# Side-chain swaps in an antibody Fv modeled against a Nif11 domain-containing protein

The starting design is an antibody Fv that meets its target, a Nif11 domain-containing protein from Desulfovibrionaceae, through the heavy chain. All structures and effects on binding here are computational predictions, not measurements.

Target: MTLIEHGELVRRALEYVQEERCRRPDAPLSSLLDEAGMRFNLTPLDAAQLARLFSETGQEPSAPCKR

Starting design: VH: QVQLVQSGAEVKKPGSSVKVSCKASGGSSTVLFISWVRQAPGQGLEWMGWILAVFGETNYAQKFQGRVIITADESSNTAYMELNSLKSEDTAVYYCAKRRPYFDSSLSLNLRGPMHIWGQGTMVTVSS VL: DIVLTQTPLSLPVSLGDQASISCRSSQSLLDSDGNNYLHWYLQKPGQSPKLLIYKASNRASGVPDRFSGSGSGTDFTLKISRVEAEDLGVYFCSQTVHESPTTFGAGTKLELK

Backbone model:
């Protein structure tokens, strides 16, 4: 797997989590991250790094997701 | 609290290469989003590029394109900047600086934030 | 590249003075999201730069309220209401309106008369 393909899979996993947060607002973030890791075959390191994007963002989301 | 610790000072000959390391410590849950900025003696700040390690994404200033390689090792929370074909005008202090990605109102990742944590700097001297 | 012009380049002051530093951009730094992507840093002698103000007017954590930023579009100002000895050094403005490149102003040296 090339570096570009690796980064693209993580980016797609991020998009999945953000879309699913809109569709399932009551679902725990940890569950959505687990789903993304499985769906996109993320390594444990990549899955951890993806989770850190959500924990490190120090500002609240700007607007609630609308359906 | 996240701290950035850089490798030590280096003295190099023209035509050689240098690789400076930048380790993020004190926060095992930090995102490795690192910019590199240099400052020649008595001069201002000059941006060289950045890496967002989780995506393997890099961006380089046009001036350094082809001479600079920015890499990262996520498992050690360390970023690297390698500058090739060194010249005397490359004599400078090289800083790494951490940026914080955030989600904007569209839930898209915004990468245009400030450099909020800086390393101590690495002096690179290029002389014959 | 977006050019940032700082004035003055040297600003001699007495402790307790009000100080004002200008940063002018060759292009607008106001994005369609309503944010101005202009930041201020202080580099004290012998130290790394430190973030003071981000997105024109937001103080970074731990920055005293005597520092304030204002402006929009192309014209930005950093003000220090009462200069203290710890405020001396070189102030840089910087822009991140696009993901690349980042640019910096040439710096303003705040120094004692």
């Amino acid at each position: 797997m090339t570096l570009i393909e690796h980064g693209e899979l993580v980016r797609r996993a991020l998009e999945y989590v953000q879309e699913e947060r809109c569709r399932r607002p009551d679902a725990p973030l940890s569950s959505l991250l687990d789903e993304a890791g499985m769906r996109f075959n993320l390594t444990p390191l990549d899955a951890a790094q993806l989770a850190r994007l959500f924990s490190e963002t120090g500002q609240e989301p700007s607007a609630p997701c609308k359906r | 609290q996240v701290q950035l610790v850089q490798s030590g000072a280096e003295v190099k000959k023209p035509g050689s290469s240098v690789k400076v390391s930048c380790k993020a410590s004190g926060g095992s849950s930090t995102v490795l989003f690192i910019s590199w900025v240099r400052q020649a003696p008595g001069q201002g700040l000059e941006w060289m590029g950045w890496i967002l390690a989780v995506f393997g994404e890099t961006n380089y200033a046009q001036k350094f394109q082809g001479r600079v390689i920015i890499t990262a090792d996520e498992s050690s929370n360390t970023a690297y900047m390698e500058l090739n074909s060194l010249k005397s005008e490359d004599t400078a202090v090289y800083y790494c600086a951490k940026r914080r990605p955030y989600f904007d109102s569209s839930l898209s990742l915004n990468l245009r934030g400030p450099m909020h944590i800086w390393g101590q700097g690495t002096m690179v001297t290029v002389s014959s | 590249d977006i050019v940032l012009t700082q004035t003055p380049l040297s600003l001699p002051v007495s402790l307790g003075d009000q100080a004002s530093i200008s940063c002018r951009s060759s292009q607008s730094l106001l994005d369609s999201d309503g944010n101005n992507y202009l930041h201020w840093y202080l580099q004290k002698p012998g130290q790394s730069p430190k973030l003071l103000i981000y997105k024109a007017s937001n103080r970074a954590s731990g920055v005293p309220d005597r520092f304030s930023g204002s402006g929009s579009g192309t014209d930005f100002t950093l003000k220090i209401s009462r200069v203290e000895a710890e405020d001396l050094g070189v102030y840089f403005c910087s822009q991140t309106v696009h993901e690349s490149p980042t640019t910096f102003g040439a710096g303003t040296k705040l120094e004692l008369k």

HC and LC mark the binder's heavy and light chains, each numbered sequentially; residues without a prefix are the target's.

In CDR-H1, HC Thr30 and HC Val31 hydrogen-bond to Glu56, and the valine rests against Arg52 and Leu53. In CDR-H2, HC Phe55 covers Val10, Arg11 and Leu53, while HC Glu57 pairs with Arg11. CDR-H3 places HC Phe103 against Leu14, Phe54 and Thr57. Each trial is compared with the incumbent, the best design so far.

## Trial 1: HC serine 29 to threonine, HC phenylalanine 103 to asparagine

Modeling suggests that these swaps loosen binding. HC Ser29 only grazes the target, whereas HC Phe103 lies on Leu14 and Phe54, a nonpolar surface that a small amide would plausibly cover poorly. The variant has no reliable pose, so its contacts cannot be read.

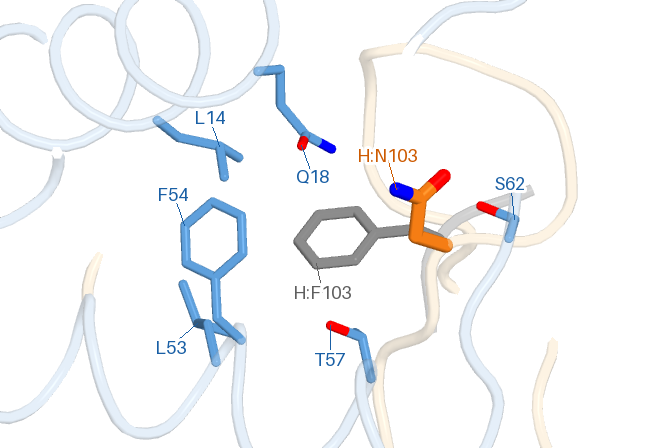
HC phenylalanine 103 to asparagine near Leu14, Phe54 and Thr57, with the old side chain gray, the new one orange and target residues blue. The close-ups each come from a single predicted structure, whose polar contacts are dashed; the text counts only contacts that most of the models share.

## Trial 2: HC serine 28 to methionine, HC phenylalanine 103 to tyrosine

The computed verdict on this pair is detrimental, again without a trustworthy pose. HC Ser28 has no stable contact to lose. Tyrosine keeps the ring at HC 103 but adds a hydroxyl, which may be costly to bury against Leu14 and Phe54, though the methionine could also be responsible.

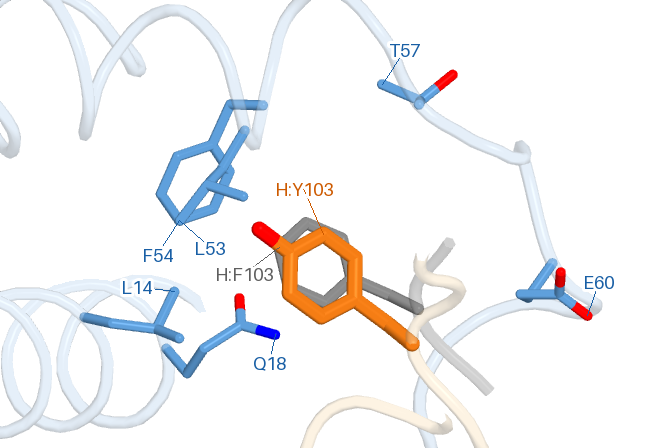
HC phenylalanine 103 to tyrosine near Leu14, Phe54 and Thr57.

## Trial 3: HC serine 29 to threonine, HC arginine 100 to glycine

These swaps push predicted binding downward. HC Thr29 settles against Arg52, but HC Gly100 gives up the arginine's contact with Glu56. Glycine may also make CDR-H3 too flexible; the two swaps cannot be separated.

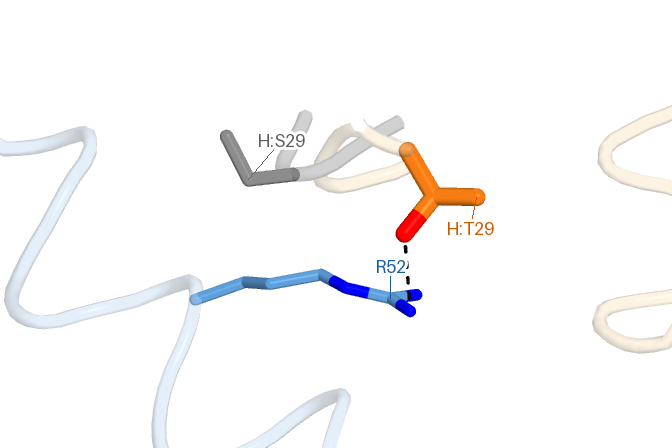
HC serine 29 to threonine beside Arg52.

## Trial 4: HC threonine 30 to glycine, HC arginine 100 to leucine, LC tyrosine 54 to alanine

This combination is predicted to match the incumbent, which stays. HC Gly30 loses the hydrogen bond to Glu56, while HC Leu100 touches Glu56 as the arginine does. LC 54 has no steady contact in either form, and HC Leu109 gains Leu53. Neither that hydrogen bond nor a positive charge at HC 100 appears essential.

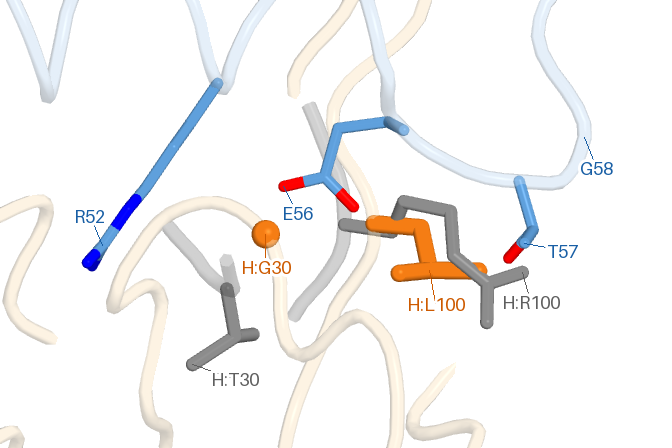
HC threonine 30 to glycine and HC arginine 100 to leucine near Arg52, Glu56 and Thr57.

## Trial 5: HC arginine 100 to glutamate, HC aspartate 104 to leucine, HC leucine 109 to isoleucine

Predicted binding deteriorates sharply with these swaps, and no dependable pose emerges. In the incumbent, HC Asp104 makes no steady contact and HC Leu109 only brushes Leu14. Glutamate at HC 100 would put a negative charge beside Glu56, so repulsion is one possible cause.

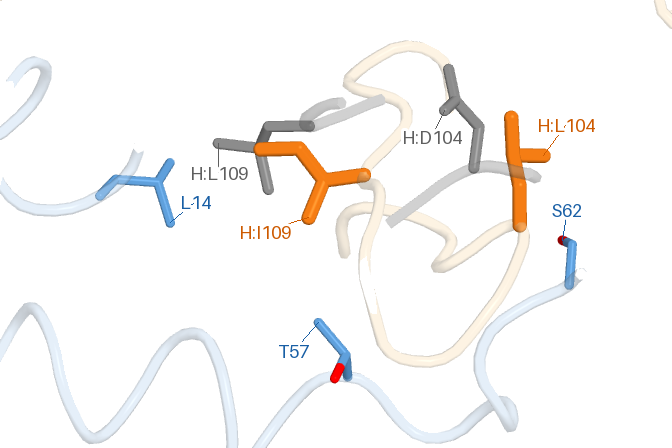
HC leucine 109 to isoleucine and HC aspartate 104 to leucine near Leu14, Thr57 and Ser62, with the variant overlaid on the earlier design's pose.

## Trial 6: HC valine 31 to lysine, HC serine 105 to glycine

The model suggests that this pair loosens binding greatly, leaving the pose uncertain. HC Val31 sits against Arg52, Leu53 and Glu56, where lysine would bring a positive charge close to the arginine and a nonpolar leucine. HC Ser105 only skims Ser62 and Ala63, but glycine could unsettle its loop.

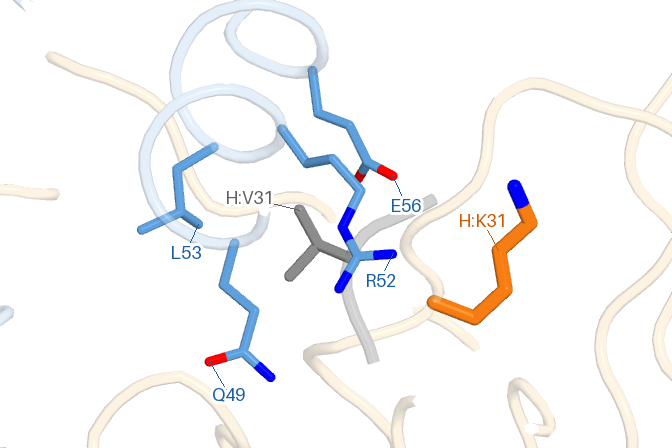
HC valine 31 to lysine among Gln49, Arg52, Leu53 and Glu56.

## Trial 7: HC valine 31 to isoleucine, HC leucine 107 to serine, LC aspartate 33 to asparagine

The computed verdict is inconsequential, and the incumbent stands. HC Ile31 keeps the valine's contacts and adds Gln49, consistent with a site that accepts branched, nonpolar residues. HC Ser107 loses the leucine's backbone hydrogen bond to Gln18. LC 33 stays clear of the target, while LC Lys55 gains a salt bridge to Glu60.

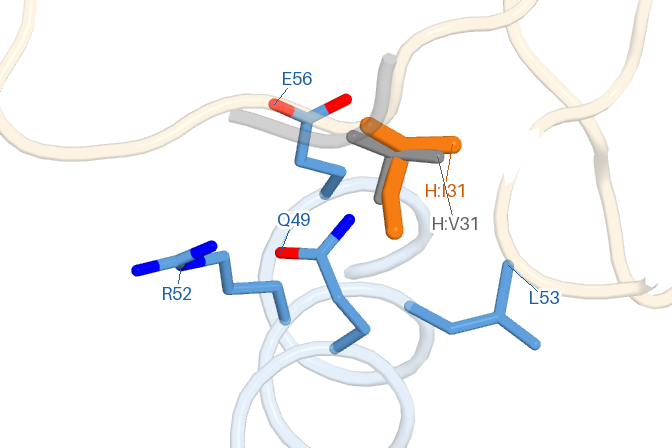
HC valine 31 to isoleucine among Gln49, Arg52, Leu53 and Glu56.

## Trial 8: HC serine 28 to threonine, HC serine 105 to threonine

These swaps leave predicted binding about where it is, and neither is kept. HC 28 still has no steady partner, and HC Thr105, like the serine, only skirts the loop around Ser62 and Ala63. The added methyl groups apparently find little to cover.

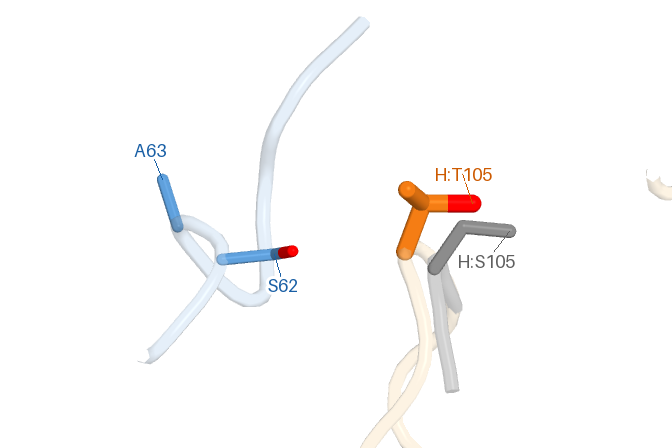
HC serine 105 to threonine beside Ser62 and Ala63.

## Trial 9: HC phenylalanine 55 to tryptophan, HC leucine 107 to glutamine

This pair is a predicted regression from the incumbent. HC Trp55 keeps Val10, Arg11 and Leu53 and extends to Gly7 and Leu14. HC Gln107 preserves the backbone hydrogen bond to Gln18, while HC Tyr102 leaves Thr57. The contacts do not clearly explain the decline, although the larger ring may crowd the site.

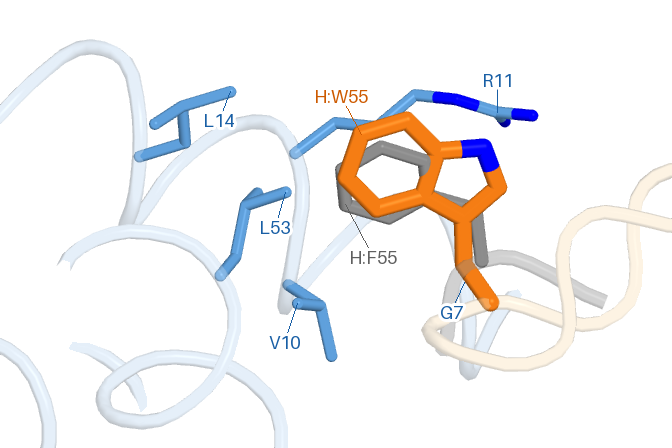
HC phenylalanine 55 to tryptophan near Gly7, Val10, Arg11, Leu14 and Leu53.

## Trial 10: HC proline 101 to leucine, LC aspartate 33 to asparagine

Predicted binding improves, and both swaps enter the new incumbent. HC Pro101 rests on Leu53; the leucine instead lies against Thr57 and forms a main-chain hydrogen bond with Gly58, as HC Phe103 now does too. HC Ser29 gains a backbone bond to Arg52, and HC Arg100 releases Glu56.

Unlike proline, leucine has a backbone NH and more freedom to turn, which may let CDR-H3 align with the target's loop. LC Asn33 makes no steady contact, but an indirect contribution is not excluded.

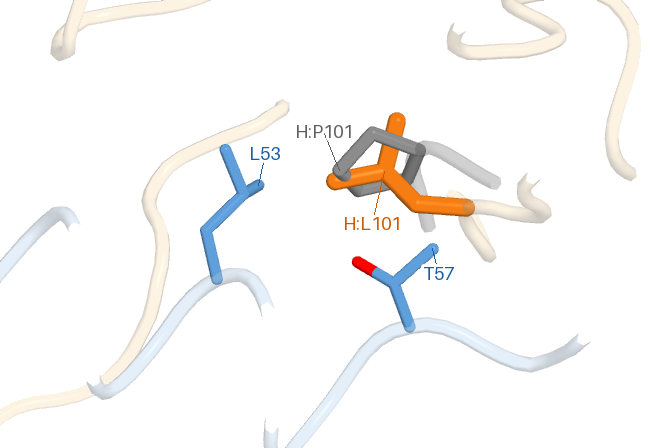
HC proline 101 to leucine near Leu53 and Thr57.

## Trial 11: HC valine 54 to isoleucine, HC serine 105 to tyrosine

The modeled complex suggests that these swaps tighten binding, and both carry forward. HC Ile54 adds Leu53 to the valine's contacts with Val10 and Gln49, plausibly filling nonpolar space between the helices. HC Tyr105 loses the serine's contact with Ser62 and main-chain bond to Ala63, and HC Phe103 and HC Asp104 lose backbone bonds to Gln59. The isoleucine is thus the likelier contributor, though it is not tested alone.

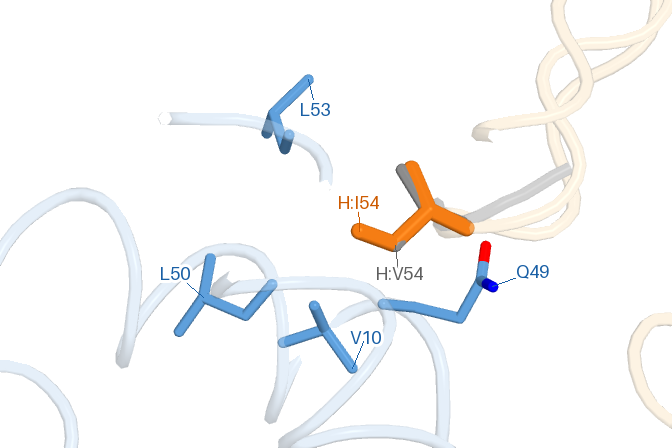
HC valine 54 to isoleucine among Val10, Gln49, Leu50 and Leu53.

## Trial 12: HC serine 29 to leucine, HC tyrosine 105 to serine, HC serine 108 to arginine

The computed verdict is beneficial, and all three swaps join the incumbent. HC Arg108 lies along Gln18 and forms a salt bridge with Glu19, where serine has no steady partner. Restoring HC Ser105 recovers the main-chain bond to Ala63 and adds a backbone bond to Glu60. HC Leu29 gives up the bond to Arg52, and HC Thr30 and HC Val31 leave Glu56, while HC Phe55 gains Leu14. The new charge pair and loop bonds may outweigh these losses.

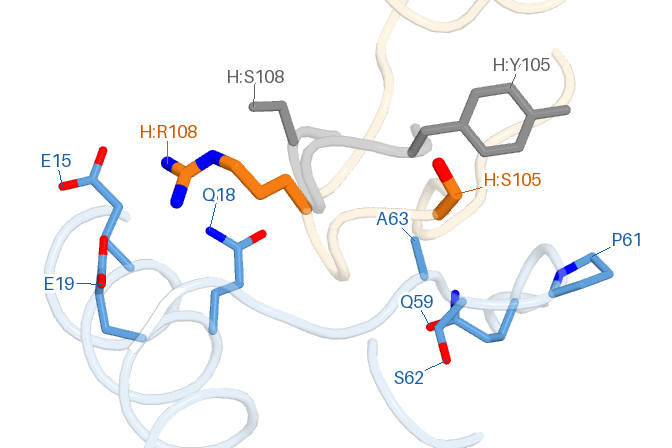
HC tyrosine 105 to serine and HC serine 108 to arginine near Gln18, Glu19, Ser62 and Ala63.

## Trial 13: HC phenylalanine 103 to proline, HC serine 105 to alanine

These swaps push predicted binding steeply downward, and the pose shifts. HC Phe103 covers Leu14, Phe54, Thr57 and Gln59 and hydrogen-bonds along Gly58 to Glu60; proline touches only Ser62. HC Ala105 loses the bonds to Glu60 and Ala63. Lacking both an aromatic ring and a backbone NH, proline probably undermines packing and loop pairing together.

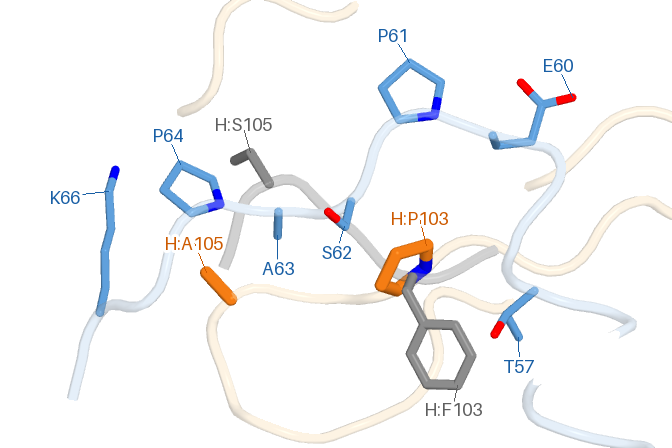
HC phenylalanine 103 to proline and HC serine 105 to alanine near Thr57, Glu60, Ser62 and Ala63.

## Trial 14: HC isoleucine 54 to methionine, HC phenylalanine 55 to isoleucine

This pair is a large predicted regression. HC Met54 keeps the isoleucine's partners and adds Leu50, but HC Ile55 retains only Arg11, abandoning Val10 and Leu14. The salt bridge from HC Arg108 to Glu19 also disappears. A side chain that branches so near the backbone may not span the patch that phenylalanine covers.

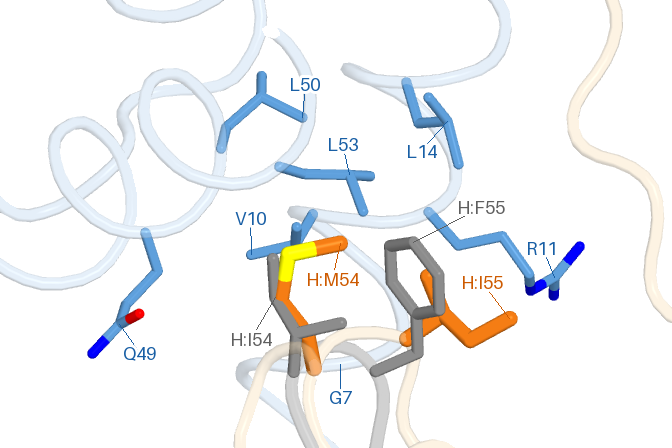
HC isoleucine 54 to methionine and HC phenylalanine 55 to isoleucine near Val10, Arg11, Leu14 and Leu50.

## Trial 15: HC phenylalanine 55 to tyrosine, HC leucine 111 to glutamine

Modeled binding deteriorates greatly with these swaps. HC Tyr55 holds Val10 and Arg11 but loses Leu14, and HC Gln111 drops the leucine's faint contact with Arg11. Elsewhere, HC Ser105 loses Ala63 and HC Leu107 moves from Arg21 to Gln18. The hydroxyl may suit this patch poorly, or the glutamine may disturb CDR-H3.

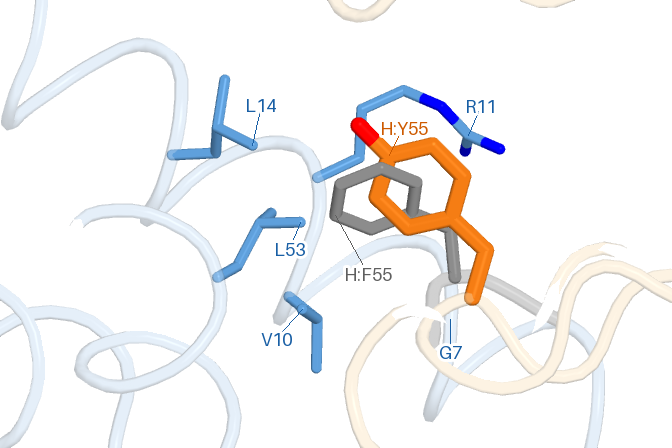
HC phenylalanine 55 to tyrosine near Val10, Arg11 and Leu14.

## Trial 16: HC phenylalanine 55 to leucine, HC leucine 107 to phenylalanine

The model suggests that this pair leaves binding essentially unchanged, so the incumbent remains. HC Leu55 keeps Val10, Arg11 and Leu14 and adds a backbone bond to Arg11, implying that aromaticity is dispensable there. HC Phe107 retains Arg21, Cys22, Ser62 and Cys65 and adds Gln59, while HC Leu109 loses Leu14.

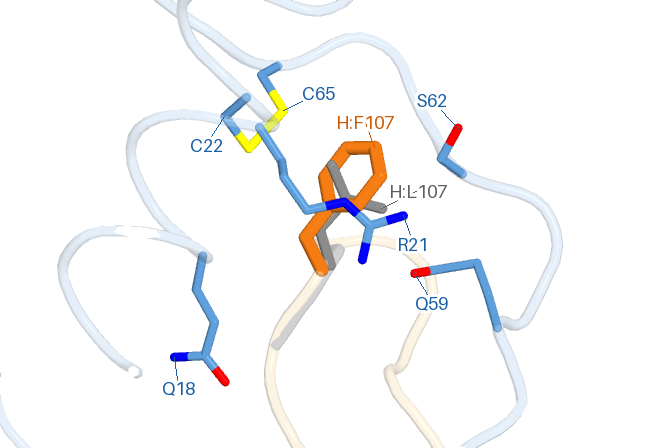
HC leucine 107 to phenylalanine near Arg21, Cys22, Gln59, Ser62 and Cys65.

## Trial 17: HC serine 28 to glycine, HC tyrosine 102 to isoleucine, HC aspartate 104 to asparagine

The computed verdict is detrimental. HC Gly28 loses the serine's contact with Arg52. HC Ile102 keeps Glu60 and adds Gln59, and HC Asn104 preserves the backbone bond to Gln59. HC Thr30 regains Glu56, but HC Phe55 leaves Leu14 and HC Leu107 leaves Arg21; these distant losses may account for the decline.

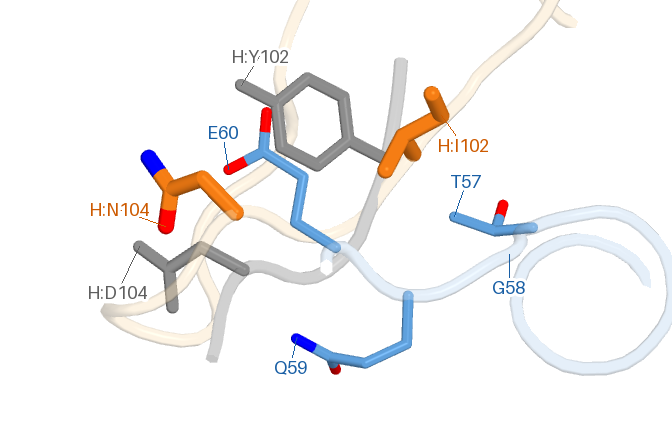
HC tyrosine 102 to isoleucine and HC aspartate 104 to asparagine along Thr57, Gly58, Gln59 and Glu60.

## The final design

The best design overall comes from trial 12. It differs from the start by HC Leu29, HC Ile54, HC Leu101, HC Arg108 and LC Asn33. Its interface is modeled with confidence, and it is predicted to bind far better than the starting design.

Final design: VH: QVQLVQSGAEVKKPGSSVKVSCKASGGSLTVLFISWVRQAPGQGLEWMGWILAIFGETNYAQKFQGRVIITADESSNTAYMELNSLKSEDTAVYYCAKRRLYFDSSLRLNLRGPMHIWGQGTMVTVSS VL: DIVLTQTPLSLPVSLGDQASISCRSSQSLLDSNGNNYLHWYLQKPGQSPKLLIYKASNRASGVPDRFSGSGSGTDFTLKISRVEAEDLGVYFCSQTVHESPTTFGAGTKLELK

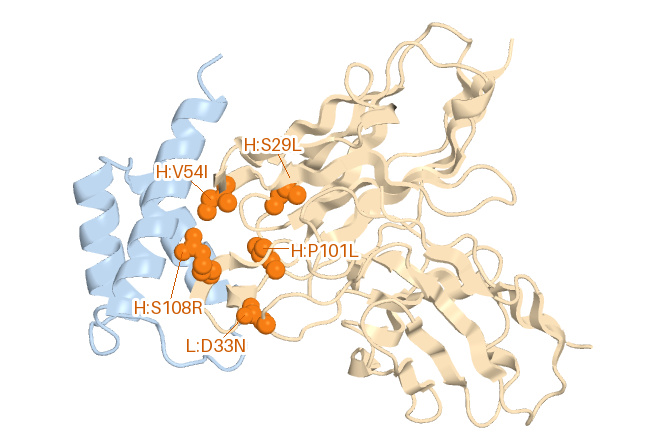
The whole final complex, with the target pale blue, the binder pale orange and side chains that differ from the start as orange spheres.

## What the target wants from a binder

The predictions favor nonpolar cover for Val10, Leu14, Leu53 and Phe54: phenylalanine at HC 103, phenylalanine or leucine at HC 55, isoleucine at HC 54, and valine or isoleucine at HC 31. Leucine or phenylalanine at HC 107 suits the surface around Cys22 and Cys65.

They also favor a CDR-H3 backbone that hydrogen-bonds along Gly58 to Ala63, with leucine rather than proline at HC 101 and serine at HC 105. Complementary charges complete the interface: HC Glu57 with Arg11, HC Arg108 with Glu19 and LC Lys55 with Glu60.

Every trial changes several residues, so the cautions are inferences. The predictions disfavor asparagine, tyrosine or proline at HC 103; tryptophan, tyrosine or isoleucine at HC 55; lysine at HC 31; and glycine or glutamate at HC 100.